Scientist: The target is a TlpA family protein disulfide reductase from Bacteroidota, possibly just one domain, and the binder is a nanobody.

Target sequence: MKNLFLMLLAASLFVSCGDKVSSKERQQSSVEVEDNQSNYALDVYNFEGFESFLSRKDDKTYVINFWATWCAPCIKELPYFEIVNKKYSGNNVEVILVSLDFPKQYEKKLIPFIEKKKLESKVIALDDPKMNDWIPKIDEDWSGAIPATIIYNKDKSQFYERSFNLEELENELKQFITL

Starting nanobody: EVQLQASGGGLVQAGGSLRLSCAASGRTSDDALRAWFRQAPGKEREFVTAIRMPIRLASYTDSVKGRFTISRDNAKNTVYLEMNSLKPEDTAVYYCATFTEDEYGVLTGGGELDYWGQGTQVTVSS

Co-folded model of the target and the binder:
């Protein structure tokens, strides 16, 4: 009678071993999914490193937009910058989206946002906590409010502390390009 | 837990001014967002303005930019909203909120009630 109970318990243990193999497969899938979700490479600059984006003397027109994922009017206008980047690429226009997100939020918010929205414009981050020092260097009249935009080419530059619709953005951009 | 006290609402004629205050009690992060939202009758809650603490980086919705100014008094742990050139369209309950760096997704269309200050009524008569 005691030996029959031990044989039934041993059979139950063998069924449990099969579940361990399934658990290993689930763990591998979880790791692979997380690795694939974080493949975006974000370039991060302090202000000294960022300054070169403001002073290029090539034949391009640059549209530099300061934004953040926490800035609702910035998010509202992003599609218009994406349209302009695509529509005027044949006119040597390049849009650069400069994130002022919290550095601790790059992996949790910024990169997932870039991927979810499928942003095609170049995105960089500006991480320099001395904002009272560098904001006036961008424009002496800048209050520090975002969105803010610079449009420039080798001949001229204009700063805009405002948001745009598509028509407004195109009208300003056309001042800088040869159609 | 953070407790937020919004105050300074009232009745004002169009073109008038109000100053709203949002005092925080309890534990707050110096690296938080402070924001104002508003909700008019029959409408969804909408973003008005935010400021990144302790830095002066701010954002304003288009309809208030140039008329409203967000500011902070660090000594009082208080955020202000200066509202000038008020319009009947500004009539709403105004809410203040604080968000940690981990929780600012509310500013893009979502919100956790635990982060909202008590509302203060602003009524702008024509």
């Amino acid at each position: 009678m005691k030996n029959l109970f031990l044989m039934l318990l041993a059979a139950s243990l063998f069924v449990s071993c099969g579940d361990k193999v399934s658990s290993k497969e689930r763990q591998q899938s979880s790791v692979e999914v997380e690795d694939n979700q974080s493949n975006y490479a974000l370039d991060v600059y302090n202000f000294e490193g960022f300054e070169s984006f403001l002073s290029r003397k090539d034949d391009k027109t640059y549209v530099i937009n300061f934004w953040a994922t926490w800035c609702a009017p910035c998010i509202k206008e992003l599609p218009y910058f994406e349209i302009v980047n695509k529509k005027y690429s044949g006119n040597n226009v390049e849009v650069i989206l400069v994130s002022l997100d919290f550095p601790k939020q790059y992996e949790k918010k910024l990169i997932p946002f870039i991927e979810k929205k499928k942003l095609e414009s170049k995105v960089i981050a500006l991480d320099d906590p001395k904002m009272n020092d560098w904001i006036p260097k961008i424009d002496e009249d800048w209050s520090g409010a975002i969105p803010a935009t610079i449009i420039y080419n080798k001949d001229k530059s204009q700063f805009y502390e405002r948001s745009f619709n598509l028509e407004e953005l195109e009208n300003e951009l056309k001042q800088f390009i040869t159609l | 837990e953070v407790q937020l006290q919004a105050s300074g609402g009232g009745l004002v004629q169009a073109g008038g001014s109000l100053r709203l205050s949002c005092a925080a009690s309890g534990r707050t992060s110096d690296d938080a967002l402070r924001a104002w939202f508003r909700q008019a009758p029959g409408k969804e809650r909408e973003f008005v303005t935010a400021i990144r603490m302790p830095i002066r980086l701010a954002s304003y919705t288009d309809s208030v930019k140039g008329r409203f100014t967000i500011s902070r008094d660090n000594a009082k742990n208080t955020v202000y909203l200066e509202m000038n050139s008020l319009k009947p369209e500004d009539t709403a309950v105004y809410y203040c909120a604080t968000f940690t760096e981990d929780e600012y997704g509310v500013l893009t269309g979502g919100g956790e009630l635990d982060y909202w200050g008590q509302g203060t009524q602003v009524t702008v008569s024509s």

Where is the site?

Colleague: It spans the target's Trp70 and Cys71, Leu100 to Lys108, Met131, and the loop from Gly144 to Ile146. Numbering is sequential along each chain, not an antibody scheme. All structures, and all verdicts on whether a change helps binding, are computed rather than measured.

Scientist: What does D102S+Y104V do?

Colleague: It scores level with the start, which remains the working design. In CDR3, Ser102 gives up a salt bridge to target Lys108, and Val104 loses the tyrosine's packing on target Trp70 and Phe102. A new salt bridge from binder Glu101 to target Lys104 may compensate.

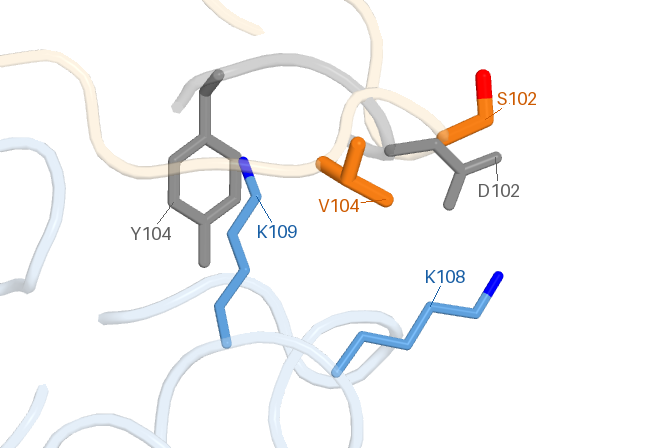
D102S+Y104V near target Lys108 and Lys109, with the old binder overlaid on the new pose, old side chains gray, new ones orange and target residues blue. Only one of the repeated predictions is pictured each time, with dashes for its possible hydrogen bonds; the description keeps to bonds found in a majority of the models.

Scientist: And L33I+L57N?

Colleague: That scores far below the working design, with no reliable pose. Leu33 in CDR1 rested on target Trp70 and Phe102, and Leu57 in CDR2 on target Trp70, Leu100 and Met131. Polar asparagine probably suits that greasy patch poorly, though either change could be responsible.

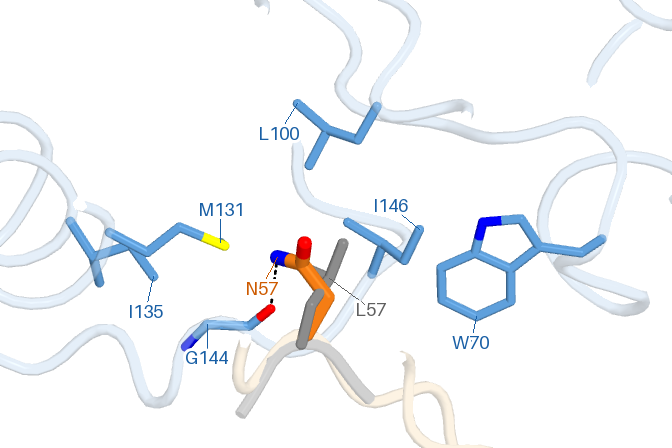
L57N near target Trp70, Leu100 and Met131.

Scientist: How about R52E+L57S?

Colleague: It is far inferior by the score, and cannot be placed with confidence. Binder Arg52 lay against target Trp70 and Phe102 and hydrogen-bonded to the Leu100 backbone. Glutamate cannot donate that bond, and serine offers little of leucine's nonpolar surface.

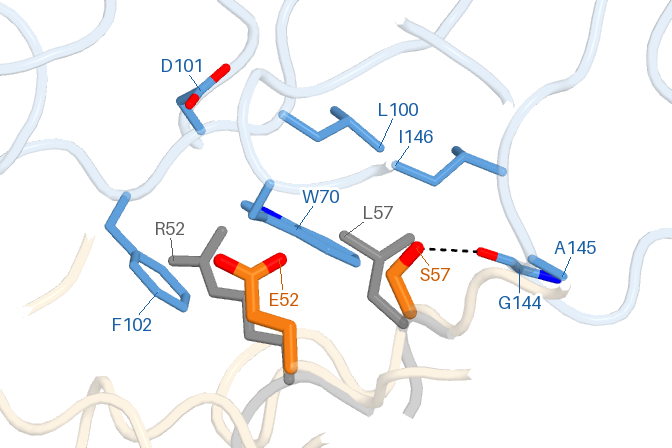
R52E+L57S near target Trp70, Leu100 and Phe102.

Scientist: What comes of S59Q+E101D?

Colleague: The pair scores far lower, without a dependable pose. Binder Ser59 sat against target Cys71 and bonded to the Ile146 backbone, where glutamine may not fit. Aspartate also shortens binder Glu101, which lay along target Phe102 and Lys104.

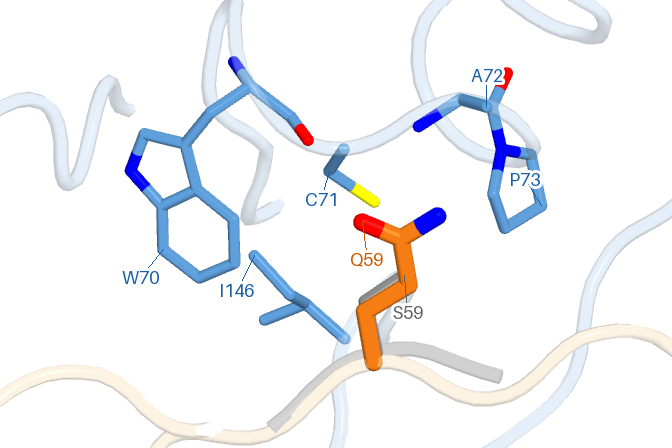
S59Q near target Cys71 and Ile146.

Scientist: Next is I55M+L57Q+D102L.

Colleague: It falls far below the working design. Met55 adds contact with target Pro129, while Leu102 trades its salt bridge for packing on target Trp70 and Lys109. Gln57 keeps leucine's neighbors, but binder Ala58 loses its backbone bond to target Gly144. Burying a polar amide there may be costly.

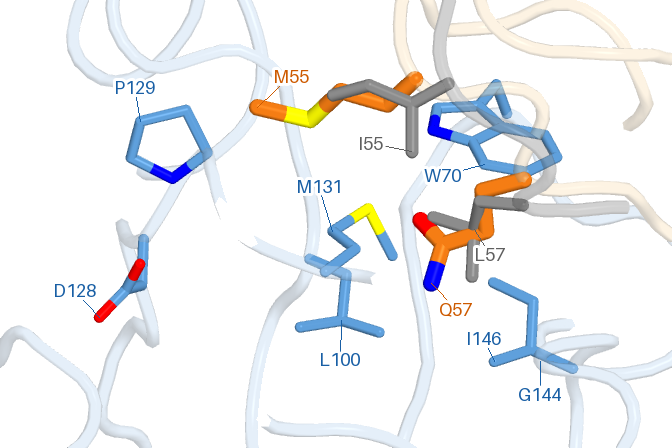
I55M+L57Q near target Trp70, Leu100, Pro129 and Met131.

Scientist: And S59Q+D102N+L107E?

Colleague: Far inferior by the score, with the pose uncertain. Asn102 removes the charge paired with target Lys108, and Glu107 adds one where leucine grazed target Trp70 and Ala72. Gln59 is the change shared with round four, which makes crowding there a suspect.

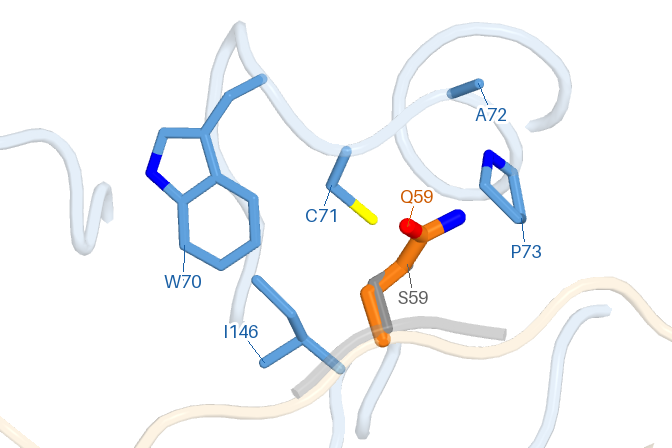
S59Q beside target Trp70, Cys71 and Ile146.

Scientist: What about R56K+D102E?

Colleague: The score is about unchanged, so the start stays. Lys56 only brushes target Ser143 and Gly144, as arginine did. Glu102 loses the bridge to target Lys108, again suggesting that it is dispensable.

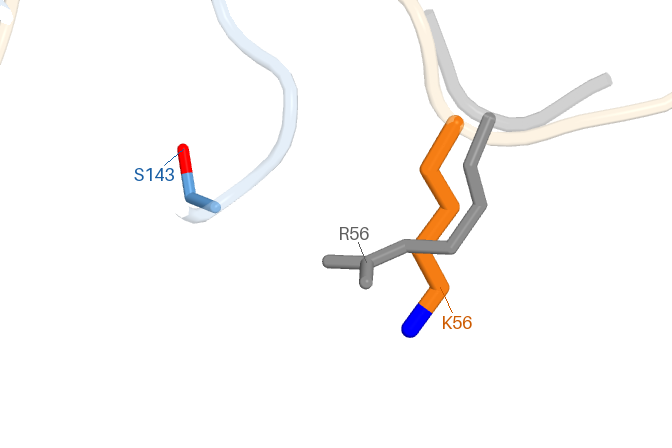
R56K near target Ser143.

Scientist: How does A58T+T108D fare?

Colleague: It scores above the start and becomes the working design. Thr58 keeps alanine's backbone bonds to target Gly144 and Ile146, and binder position 108 has no stable contact before or after. The pose moves and binder Asp102 loses its polar contacts, so the gain has no evident explanation.

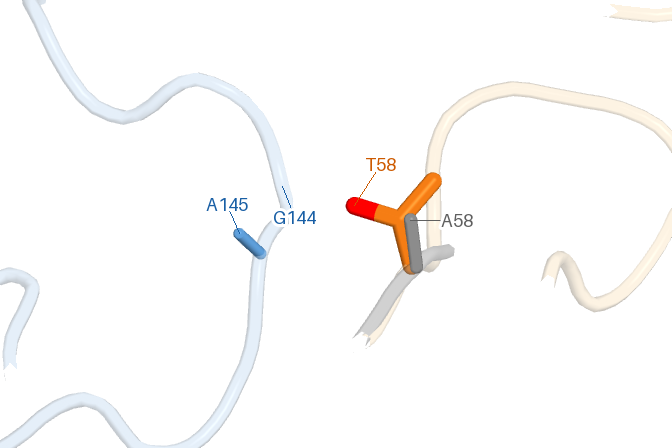
A58T beside target Gly144 and Ala145.

Scientist: Then I55V+T58P?

Colleague: That scores far below the new working design. As the pose shifts, position 55 moves from target Asn132 to Met131. Pro58 keeps the backbone bond to target Ile146 but loses the one to Gly144. Proline has no amide hydrogen to donate, a plausible cause.

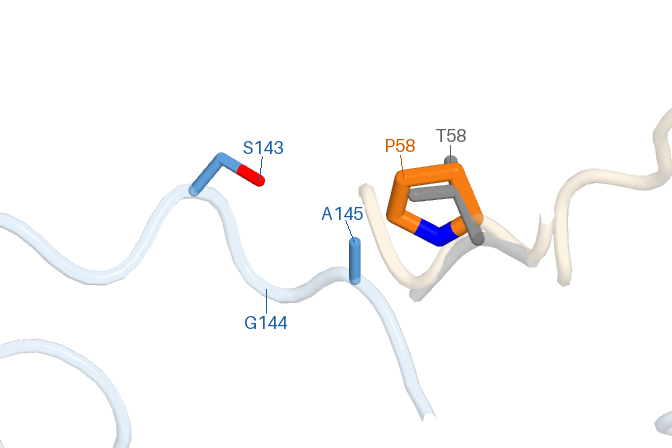
T58P beside target Ser143, Gly144 and Ala145.

Scientist: What happens with S59L+V106Q?

Colleague: By the score it is far inferior. Leu59 reaches target Pro73, and position 106 swaps target Thr69 for Ile75. But framework Phe47 leaves target Ala72 and Pro73, and framework Asp62 loses its bond to target Ser163. The larger leucine may lever the framework away.

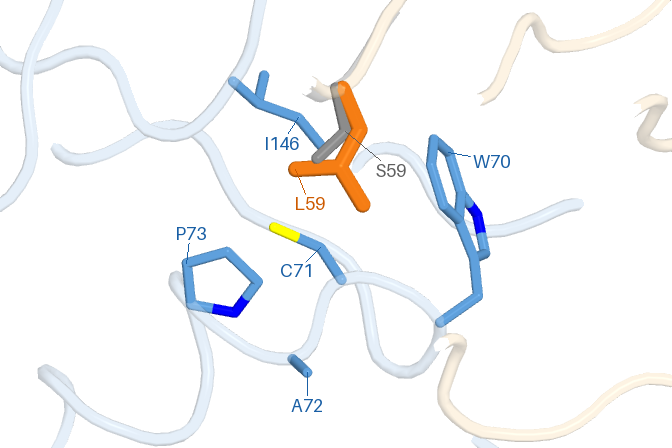
S59L near target Trp70, Cys71 and Pro73, with the old binder overlaid on the new pose.

Scientist: And P54Y+E103G+L107G?

Colleague: This is superior by the score, and all three are kept. Tyr54, like proline, makes no lasting contact. Gly103 gains a backbone bond to target Gln105, while Gly107 gives up packing on target Trp70. In the shifted pose, binder Leu57 and Ser59 meet target Ile146. Flexible glycines may let CDR3 settle, but no change is tested alone.

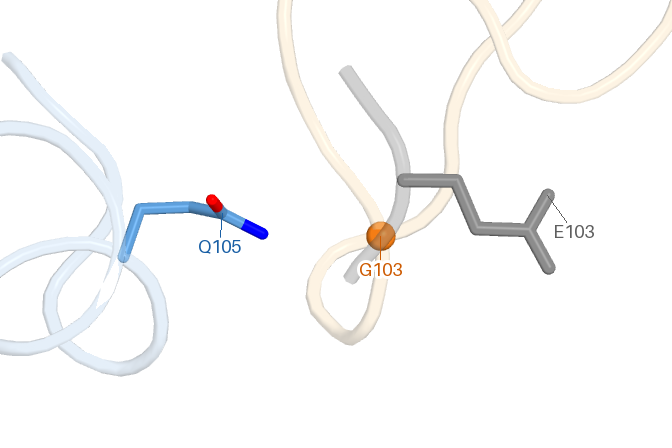
E103G beside target Gln105.

Scientist: What of R56E+L57T+T100R?

Colleague: It scores far below the working design and yields no trustworthy pose. Binder Arg56 had a backbone bond to target Asn132, and Thr100 hardly reached target Gln105. Thr57 again puts a polar group in the hydrophobic patch, my likeliest suspect.

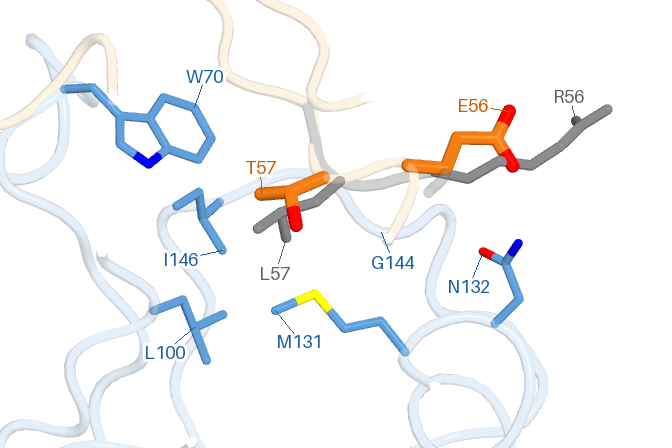
R56E+L57T overlaid on the earlier pose, near target Trp70, Leu100, Met131 and Asn132.

Scientist: And R56F+S59F+F99V?

Colleague: Its score is far lower, and its placement unreliable. Besides replacing Arg56, it shrinks binder Phe99, which packed on target Phe102 and Gln105. Phe59 cannot make serine's side-chain hydrogen bond and is probably too bulky beside target Cys71.

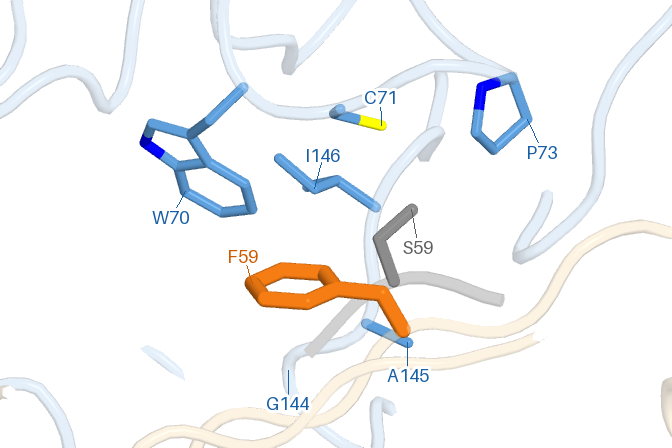
S59F near target Trp70, Cys71 and Ile146.

Scientist: How does T58F+G107Q compare?

Colleague: It roughly ties and is not kept. Phe58 retains both backbone bonds and adds packing on target Ser143 to Ala145, so this position seems to tolerate bulk. Gln107 just skims target Lys109, and framework Lys65 loses its bridge to target Glu161.

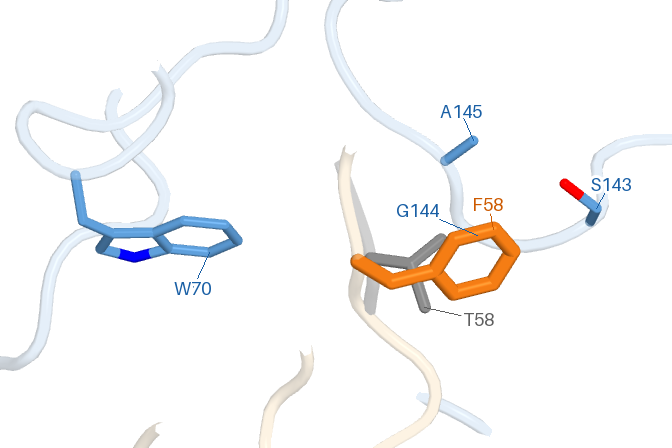
T58F beside target Ser143, Gly144 and Ala145.

Scientist: What does T100D+Y104H give?

Colleague: It scores above the working design and replaces it. Asp100 only grazes target Gln105, as threonine did, and His104 loses tyrosine's faint contacts. The benefit may be indirect: the pose shifts, binder Arg52 regains the bond to target Leu100 lost in round eleven, and binder Asp102 gains a backbone bond to target Lys108.

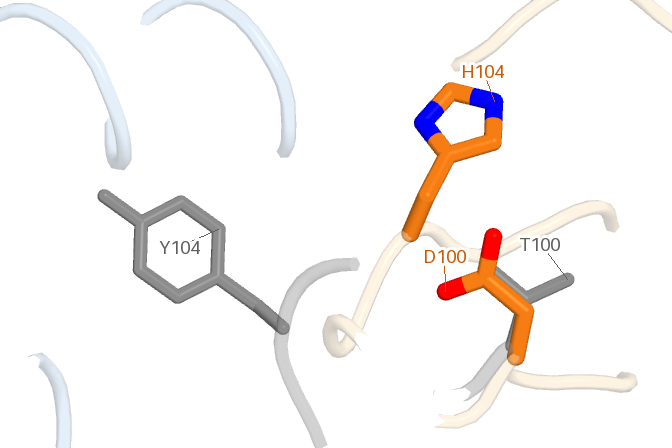
T100D+Y104H with the old binder overlaid on the new pose, and no target residue close enough to draw.

Scientist: And I55T+F99W+V106T?

Colleague: It scores about the same, so the working design stands. Thr55 still touches target Met131, Trp99 gains target Phe102 and Gln105, and Thr106 makes only glancing contact. Binder Asp102 lets go of target Lys108, perhaps offsetting the gains.

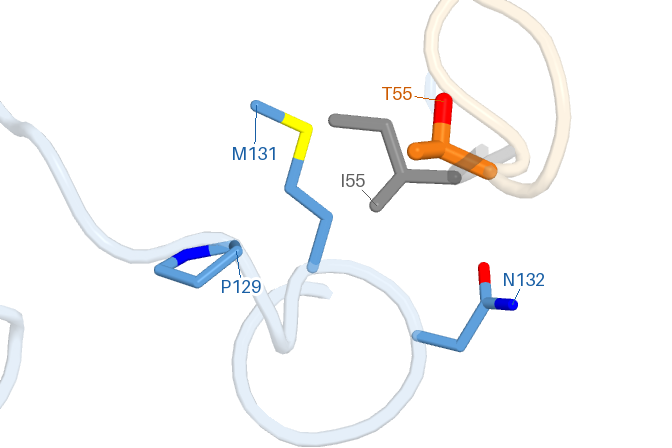
I55T near target Pro129, Met131 and Asn132.

Scientist: Which design is best overall?

Colleague: The one from round fifteen, carrying P54Y+A58T+T100D+E103G+Y104H+L107G+T108D. It scores far above the start, with a confidently predicted interface.

Final nanobody: EVQLQASGGGLVQAGGSLRLSCAASGRTSDDALRAWFRQAPGKEREFVTAIRMYIRLTSYTDSVKGRFTISRDNAKNTVYLEMNSLKPEDTAVYYCATFDEDGHGVGDGGGELDYWGQGTQVTVSS

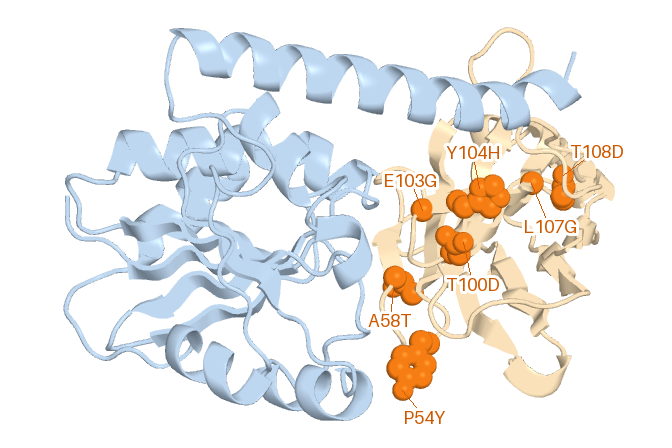
The final complex, with the target pale blue, the binder pale orange and side chains that differ from the start as orange spheres.

Scientist: So what does this target want?

Colleague: The predictions favor a conserved CDR2 core: hydrophobic Leu57 against target Trp70, Leu100 and Met131, small Ser59 bonding to target Ile146, and a position 58 whose backbone can pair with target Gly144 and Ile146. Around it, binder Leu33 covers target Trp70 and Phe102, and Arg52 donates a bond to target Leu100. Framework Phe47 supplies aromatic packing, while binder Asp62, Lys65 and Glu101 pair with target Lys76, Glu161 and Lys104.

CDR3 appears more adaptable, and extra contacts alone need not help. The predictions argue against polar residues at binder position 57, larger ones at 59 and proline at 58, although each was tried only alongside other changes.